# Tuning a minibinder against a Paenibacillus chorismate mutase domain

The target, a chorismate mutase domain-containing protein from Paenibacillus: MLNENLALHRQEIDIIDRQIVALLAERTRVVKKIMVLKTDEESVRSCDRVQQVLDKVARLAEDAGLEPQIATATYKTLITVLTDMQLEYLHSREQSDEPAV

The starting design, a 94-residue minibinder: SEAEARRAVNRIIQEAIDQQGQNPLSESADIILNAADRILEASKSPRLAIRFLRGGQDYLRMLTAELGPAAMSEEQLQRQLARLEERIEELRRQ

Structure prediction before any mutation:
């Protein structure tokens, strides 16, 4: 029978966290491929596209039985960090050196 | 206006990204070239079109590195990169 003590539940969370981080890494690789096609701050920030992503993850959360706020708050932070990364990349390219990809 | 041009360029880029996901790798340079010409027309900026074409070259290199030579051979990659480079040089001469 499964042991339900606290140490077992912390191990379950650790396994899940490894999966989440691996998926974040994969998502970030895709963003890095796309970012080289963006030419200005408006194309990086792309507010309409950001809203479409937030709406989609809210629906995905609902379908999965997750409170949508958990998904949308997480994705807002994720998008903010990735947007800052993309703006740094864009500004380095505007300085005319070889972009790091 | 300048703001309208920026919004049009963003729209063109988002459409090009979607087209890359919907089409074979062999068509990637065609998609990039068409989008670059639309960016040039909307922005009146050869510099912006060249920036997009350079980004397109980086995109093709990264995508091919990830998917491997079975998805697109080194020869196919170099042909597509050369098409983008030729367009860059044409725009620089203007």
């Amino acid at each position: 029978m499964l042991n339900e003590n606290l140490a077992l539940h912390r191990q379950e969370i650790d396994i899940i966290d490894r999966q989440i981080v691996a998926l974040l890494a994969e998502r970030t690789r895709v963003v890095k491929k796309i970012m080289v096609l963006k030419t200005d701050e408006e194309s990086v920030r792309s507010c309409d596209r950001v809203q479409q992503v937030l709406d989609k993850v809210a629906r995905l959360a609902e379908d999965a039985g997750l409170e949508p706020q958990i998904a949308t708050a997480t994705y807002k932070t994720l998008i903010t960090v990735l947007t800052d990364m993309q703006l740094e990349y864009l500004h380095s390219r505007e300085q005319s050196d070889e972009p790091a990809v | 206006s300048e703001a309208e041009a920026r919004r049009a360029v963003n729209r063109i880029i988002q459409e090009a990204i979607d087209q890359q996901g919907q089409n074979p790798l062999s068509e990637s340079a065609d998609i990039i070239l068409n989008a670059a010409d639309r960016i040039l027309e909307a922005s009146k900026s050869p510099r912006l079109a060249i920036r997009f074409l350079r980004g397109g070259q980086d995109y093709l290199r990264m995508l091919t590195a990830e998917l491997g030579p079975a998805a697109m051979s080194e020869e196919q990659l170099q042909r597509q990169l050369a098409r983008l480079e030729e367009r860059i040089e044409e725009l620089r001469r203007q």

The site centred on a target helix bearing K33, V36 and L37, the K38–D40 loop after it, and a polar stretch with E42, S43 and S46. A later helix, carrying R93, E94 and D97, lay alongside. The binder met this surface with its helices 1 and 3.

All structures and binding outcomes here came from computer prediction, and none was measured. Each round applied one or two replacements to the best design so far.

## Along helices 1 and 3

Round 1 swapped in Y59→F + E66→L, which left a far weaker predicted binder. On helix 3, Y59 had rested against the target's K33 and L37, while E66 formed a salt bridge with K33. The variant could not be placed reliably. Leucine cannot pair with a lysine's charge, a plausible cost, but the loss of the tyrosine hydroxyl may also have mattered.

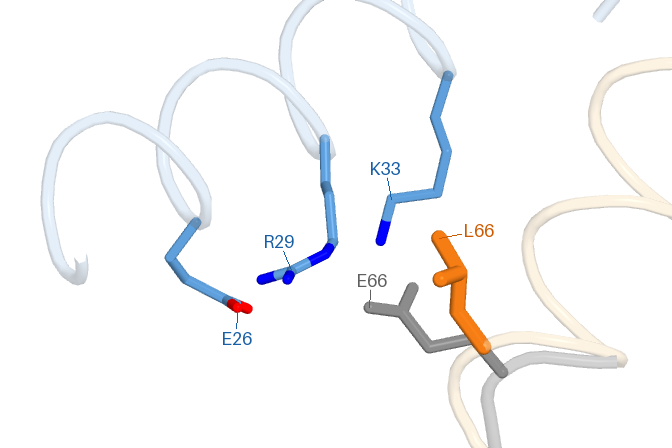
E66→L near target E26, R29 and K33, overlaid on the earlier pose, with the old side chain gray, the new one orange and target residues blue. Here and below, any dashes link polar atoms that lie close in one sampled model; only those that persist from model to model count as bonds in the text.

The N10→Y variant of round 2 was predicted to bind much more weakly than the best design so far. N10, on helix 1, had touched the target's E42 and S43 and hydrogen-bonded to S46. Tyrosine kept the serine contacts and added a hydrogen bond to D48, but left E42, and the binder's I13 lost touch with target K38. The larger ring may have nudged the helix out of place.

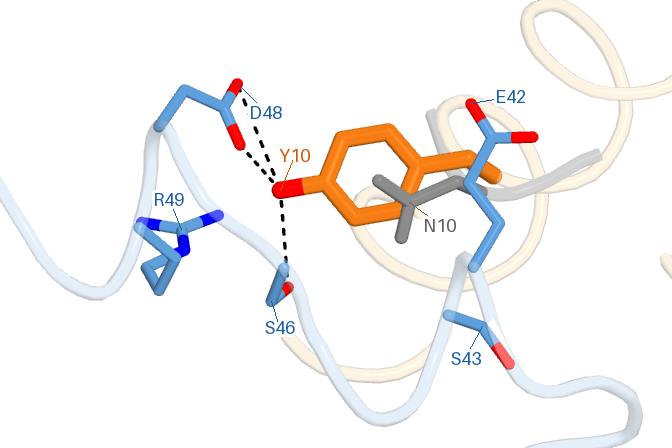
N10→Y with target E42, S43, S46, D48 and R49.

Round 3's F52→T + R54→I seemed to hurt modelled binding badly. On helix 3, F52 had covered the target's L37 and T39, whereas threonine only grazed T39. I54 leaned on target R93, which R54 had hardly reached. New contacts appeared elsewhere, including a hydrogen bond from binder D58 to target Y89, but N10 lost its partners. The binder apparently shifted, and neither replacement could be blamed alone.

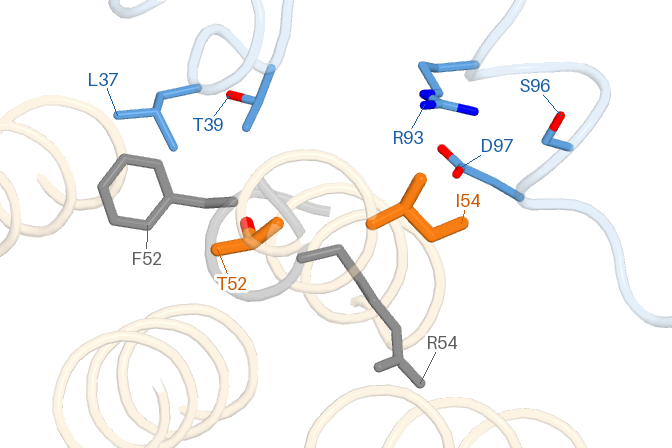
F52→T + R54→I with target L37, T39, R93, S96 and D97.

The short version for round 4, Q14→L + Y59→W: much worse predicted binding. Q14, on helix 1, had only skirted the target's S43, S46 and R49, while Y59 lay against K33 and L37. No dependable pose emerged. Leucine may have suited its polar surroundings poorly, or tryptophan may have been too bulky.

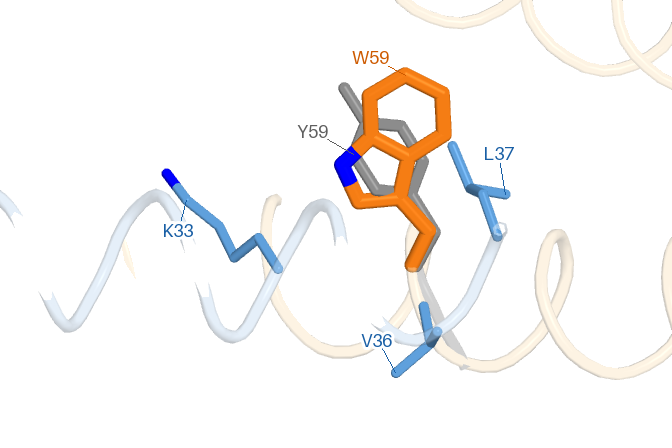
Y59→W, overlaid on the earlier pose, with target K33, V36 and L37.

When the binder took on R51→K + M62→F in round 5, its predicted engagement was severely impaired. R51, on helix 3, had hydrogen-bonded to the backbone of target T39 and formed a salt bridge with E94. Farther along, M62 had nestled against K33 and V36. The variant's position was too uncertain to read contacts from, though a shorter basic side chain and a rigid ring could each have disturbed the fit.

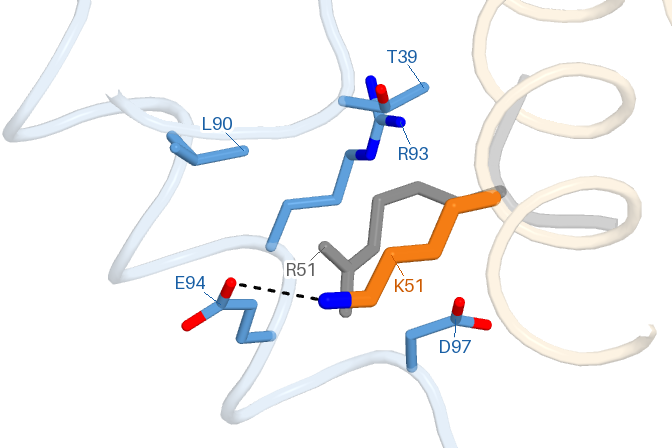
R51→K with target T39, L90, R93, E94 and D97.

## Around the K38–D40 loop

Swapping in R6→E + R7→F in round 6 weakened predicted binding. Near the start of helix 1, R6 had lain against the target's E42, with R7 just brushing it. Afterwards F7 made that contact, and E6 scarcely reached D40 or E42. An acid facing acids is a likely liability, though its effect was not separated from the phenylalanine's.

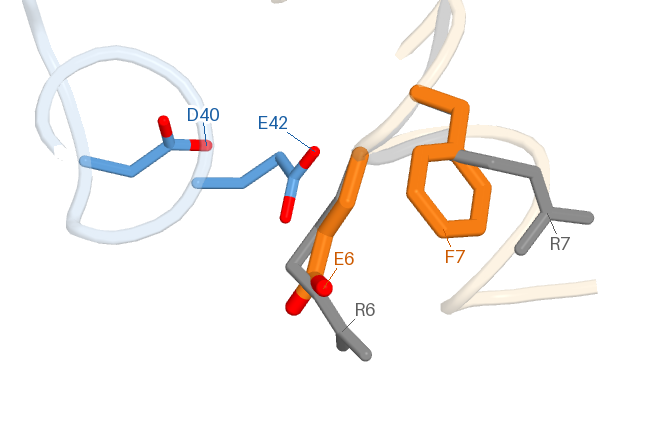
R6→E + R7→F with target D40 and E42.

Round 7's variant, R51→K alone, was a weaker predicted binder than the best design so far. Lysine kept the hydrogen bond to the target's T39 backbone and the E94 salt bridge, and also touched R93, so the contacts did not explain the decline. Arginine's broad guanidinium group may simply fit better. The drop was smaller than in round 5, suggesting that M62→F had added harm there.

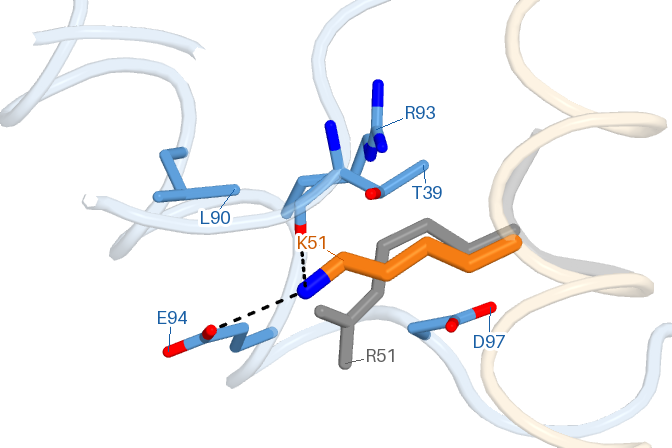
R51→K by itself, with target T39, L90, R93, E94 and D97.

In round 8, F52→H seemed to help modelled binding, and it was carried forward into the best design so far. Like phenylalanine, histidine sat against the target's L37 and T39, but it also hydrogen-bonded to the L37 backbone. A ring with a polar nitrogen probably suits this spot, where a helix ends and its backbone becomes accessible.

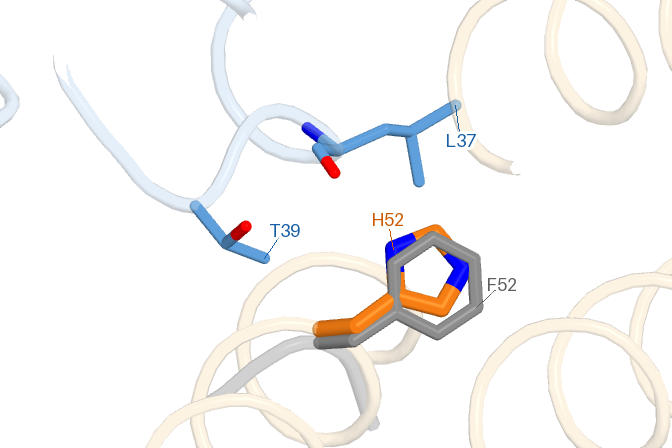
F52→H with target L37 and T39.

## The charged flanks and the surface between

The short version for round 9, E66→R: far worse predicted binding. Glutamate had lain against the target's K33 and paired with its charge. With arginine, the model found no convincing arrangement. Putting a positive charge near K33 and R29 presumably turned attraction into repulsion.

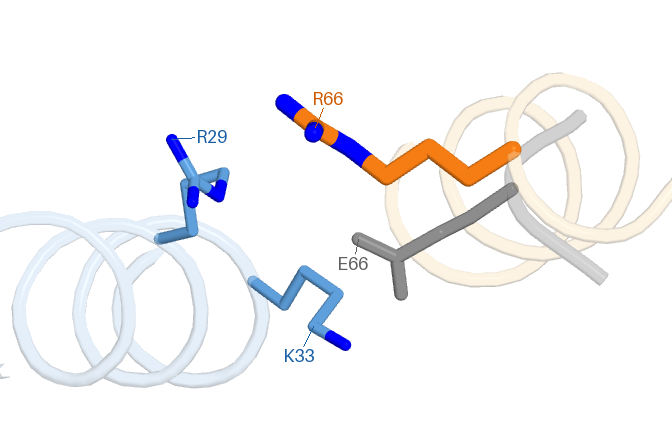
E66→R, overlaid on the earlier pose, with target R29 and K33.

When the binder took on R6→T in round 10, its predicted engagement was essentially preserved, and the replacement was not kept. In the H52 design, R6 formed a salt bridge with the target's E42, whereas threonine merely touched that residue. This peripheral charge pair apparently contributed little.

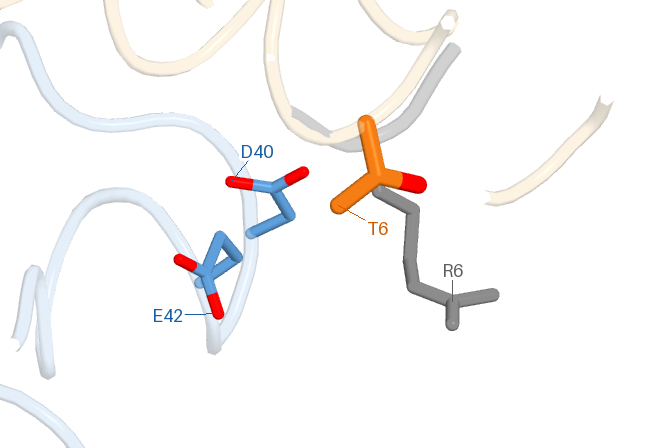
R6→T with target D40 and E42.

Round 11 swapped in I13→E, leaving a much weaker predicted binder. I13, on helix 1, had fitted against the target's K38, T39 and S43. Glutamate stayed beside the loop and hydrogen-bonded to T39 and S43. Elsewhere, binder R6 gained a salt bridge to D40 and I17 reached L37, while L48 lost contact with T39. The new bonds probably could not repay the cost of stripping water from a charged group.

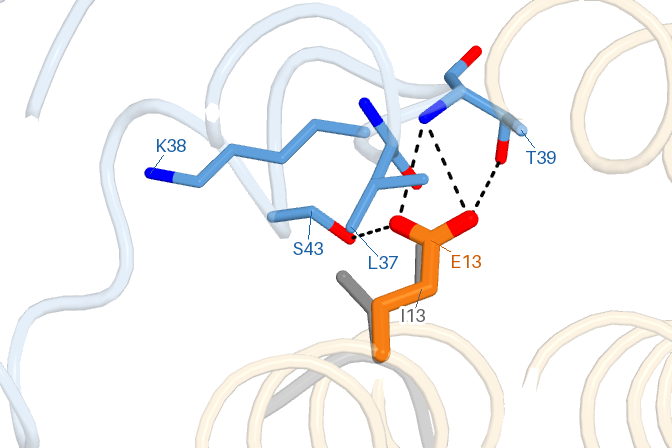
I13→E with target L37, K38, T39 and S43.

The M62→R variant of round 12 was predicted to bind far less well than the best design so far. Arginine kept methionine's contact with target V36 and hydrogen-bonded to the K32 backbone, but no longer lay against K33. Flexible, uncharged methionine likely suited this patch better than another positive charge among lysines.

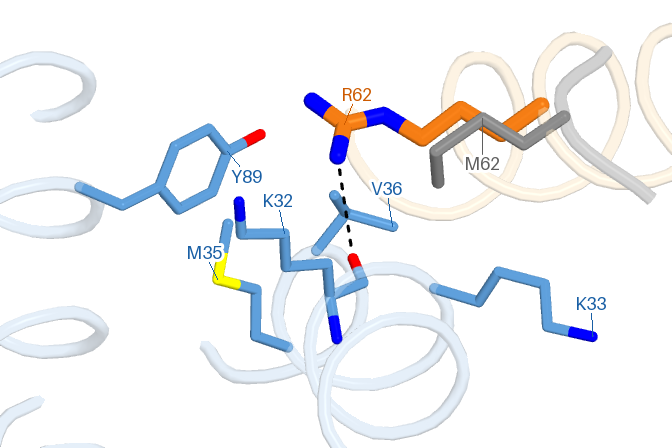
M62→R with target K32, K33, M35, V36 and Y89.

## Between T39 and the R93–D97 helix

Round 13's R51→V seemed to hurt modelled binding severely. In the best design so far, R51 hydrogen-bonded to the target's T39 backbone and formed salt bridges with E94 and D97. It also touched R93 and made a backbone hydrogen bond with it, despite their like charges. Valine, too short and nonpolar to span these partners, yielded no trustworthy pose.

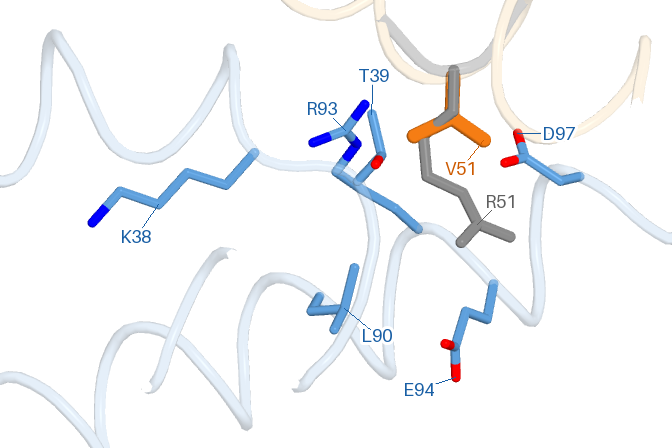
R51→V, overlaid on the earlier pose, with target K38, T39, L90, R93, E94 and D97.

The short version for round 14, R51→L: much worse predicted binding. Leucine offered more bulk than valine but nothing for the target's T39 backbone, E94 or D97, and its placement was also uncertain. With lysine's milder loss, this suggested that charge and reach mattered, and that arginine supplied them best.

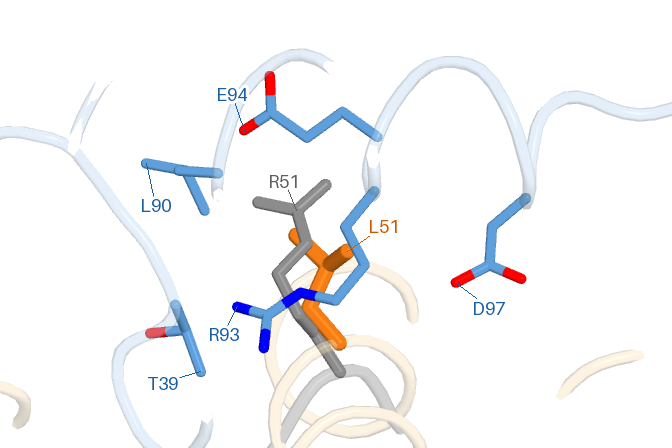
R51→L with target T39, L90, R93, E94 and D97.

## Facing K33 and L37

When the binder took on E66→Q in round 15, its predicted engagement was impaired. Glutamine replaced the salt bridge to the target's K33 with a neutral hydrogen bond. The order of glutamate, then glutamine, then arginine pointed to a preference for negative charge.

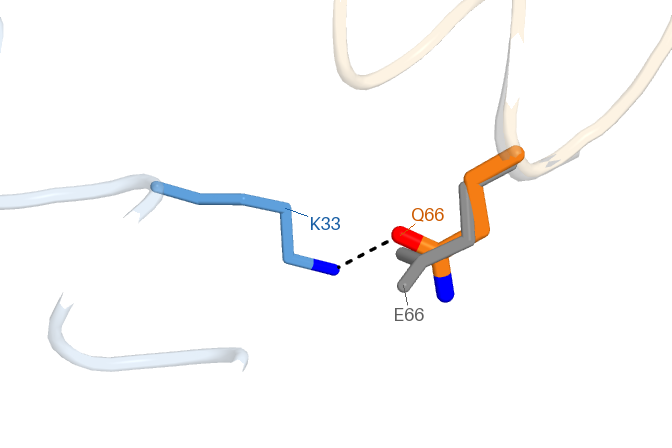
E66→Q with target K33.

Round 16 swapped in Q20→L + L63→Q, giving a stronger predicted binder that became the best design so far. Q20, on helix 1, had hardly met the target's L37, and leucine settled against it. L63, on helix 3, had only brushed K33, and glutamine hydrogen-bonded to it. Each new side chain matched its neighbour's chemistry, but their separate contributions remained unknown.

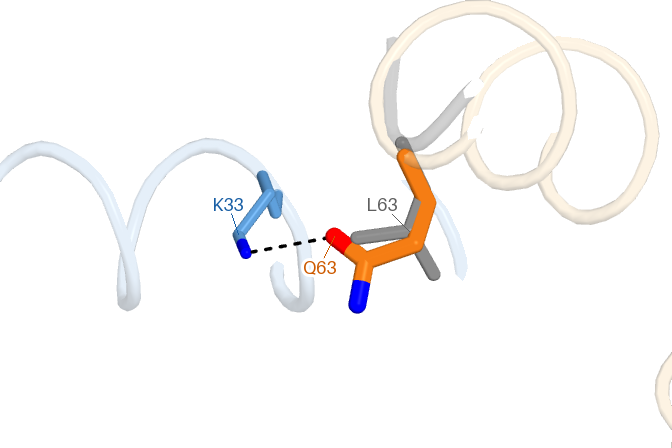
L63→Q with target K33.

## What this target wants from a binder

The best design overall carried Q20→L + F52→H + L63→Q. It had a confidently modelled interface and was predicted to bind far better than the start.

Its sequence: SEAEARRAVNRIIQEAIDQLGQNPLSESADIILNAADRILEASKSPRLAIRHLRGGQDYLRMQTAELGPAAMSEEQLQRQLARLEERIEELRRQ

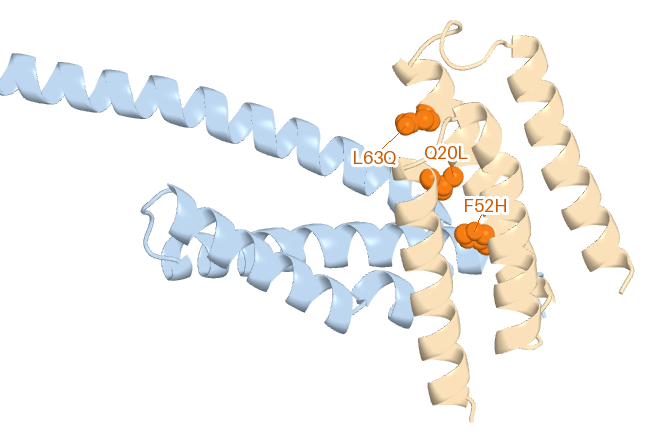
The final complex, with the target pale blue, the binder pale orange and side chains that differ from the start as orange spheres.

The predictions favored arginine at binder position 51, linking the target's T39 backbone to E94 and D97, and an acid at 66, paired with K33 and, in the final model, R29. Between them, they favored histidine at 52, which combined ring contact with a hydrogen bond to the L37 backbone.

They also favored uncharged, hydrophobic side chains at binder positions 13 and 62, and compact asparagine over tyrosine at 10. Leucine at 20 and glutamine at 63 were supported as a pair. Y59 lay against target L37 but was never changed alone, while position 6 tolerated threonine.

The changes to avoid, by these predictions, were a nonpolar residue or even lysine at 51, positive charge at 62 or 66, a neutral amide at 66, and an acid at 13. New hydrogen bonds did not rescue replacements at 10, 13 or 62, where size and charge appeared to count for more.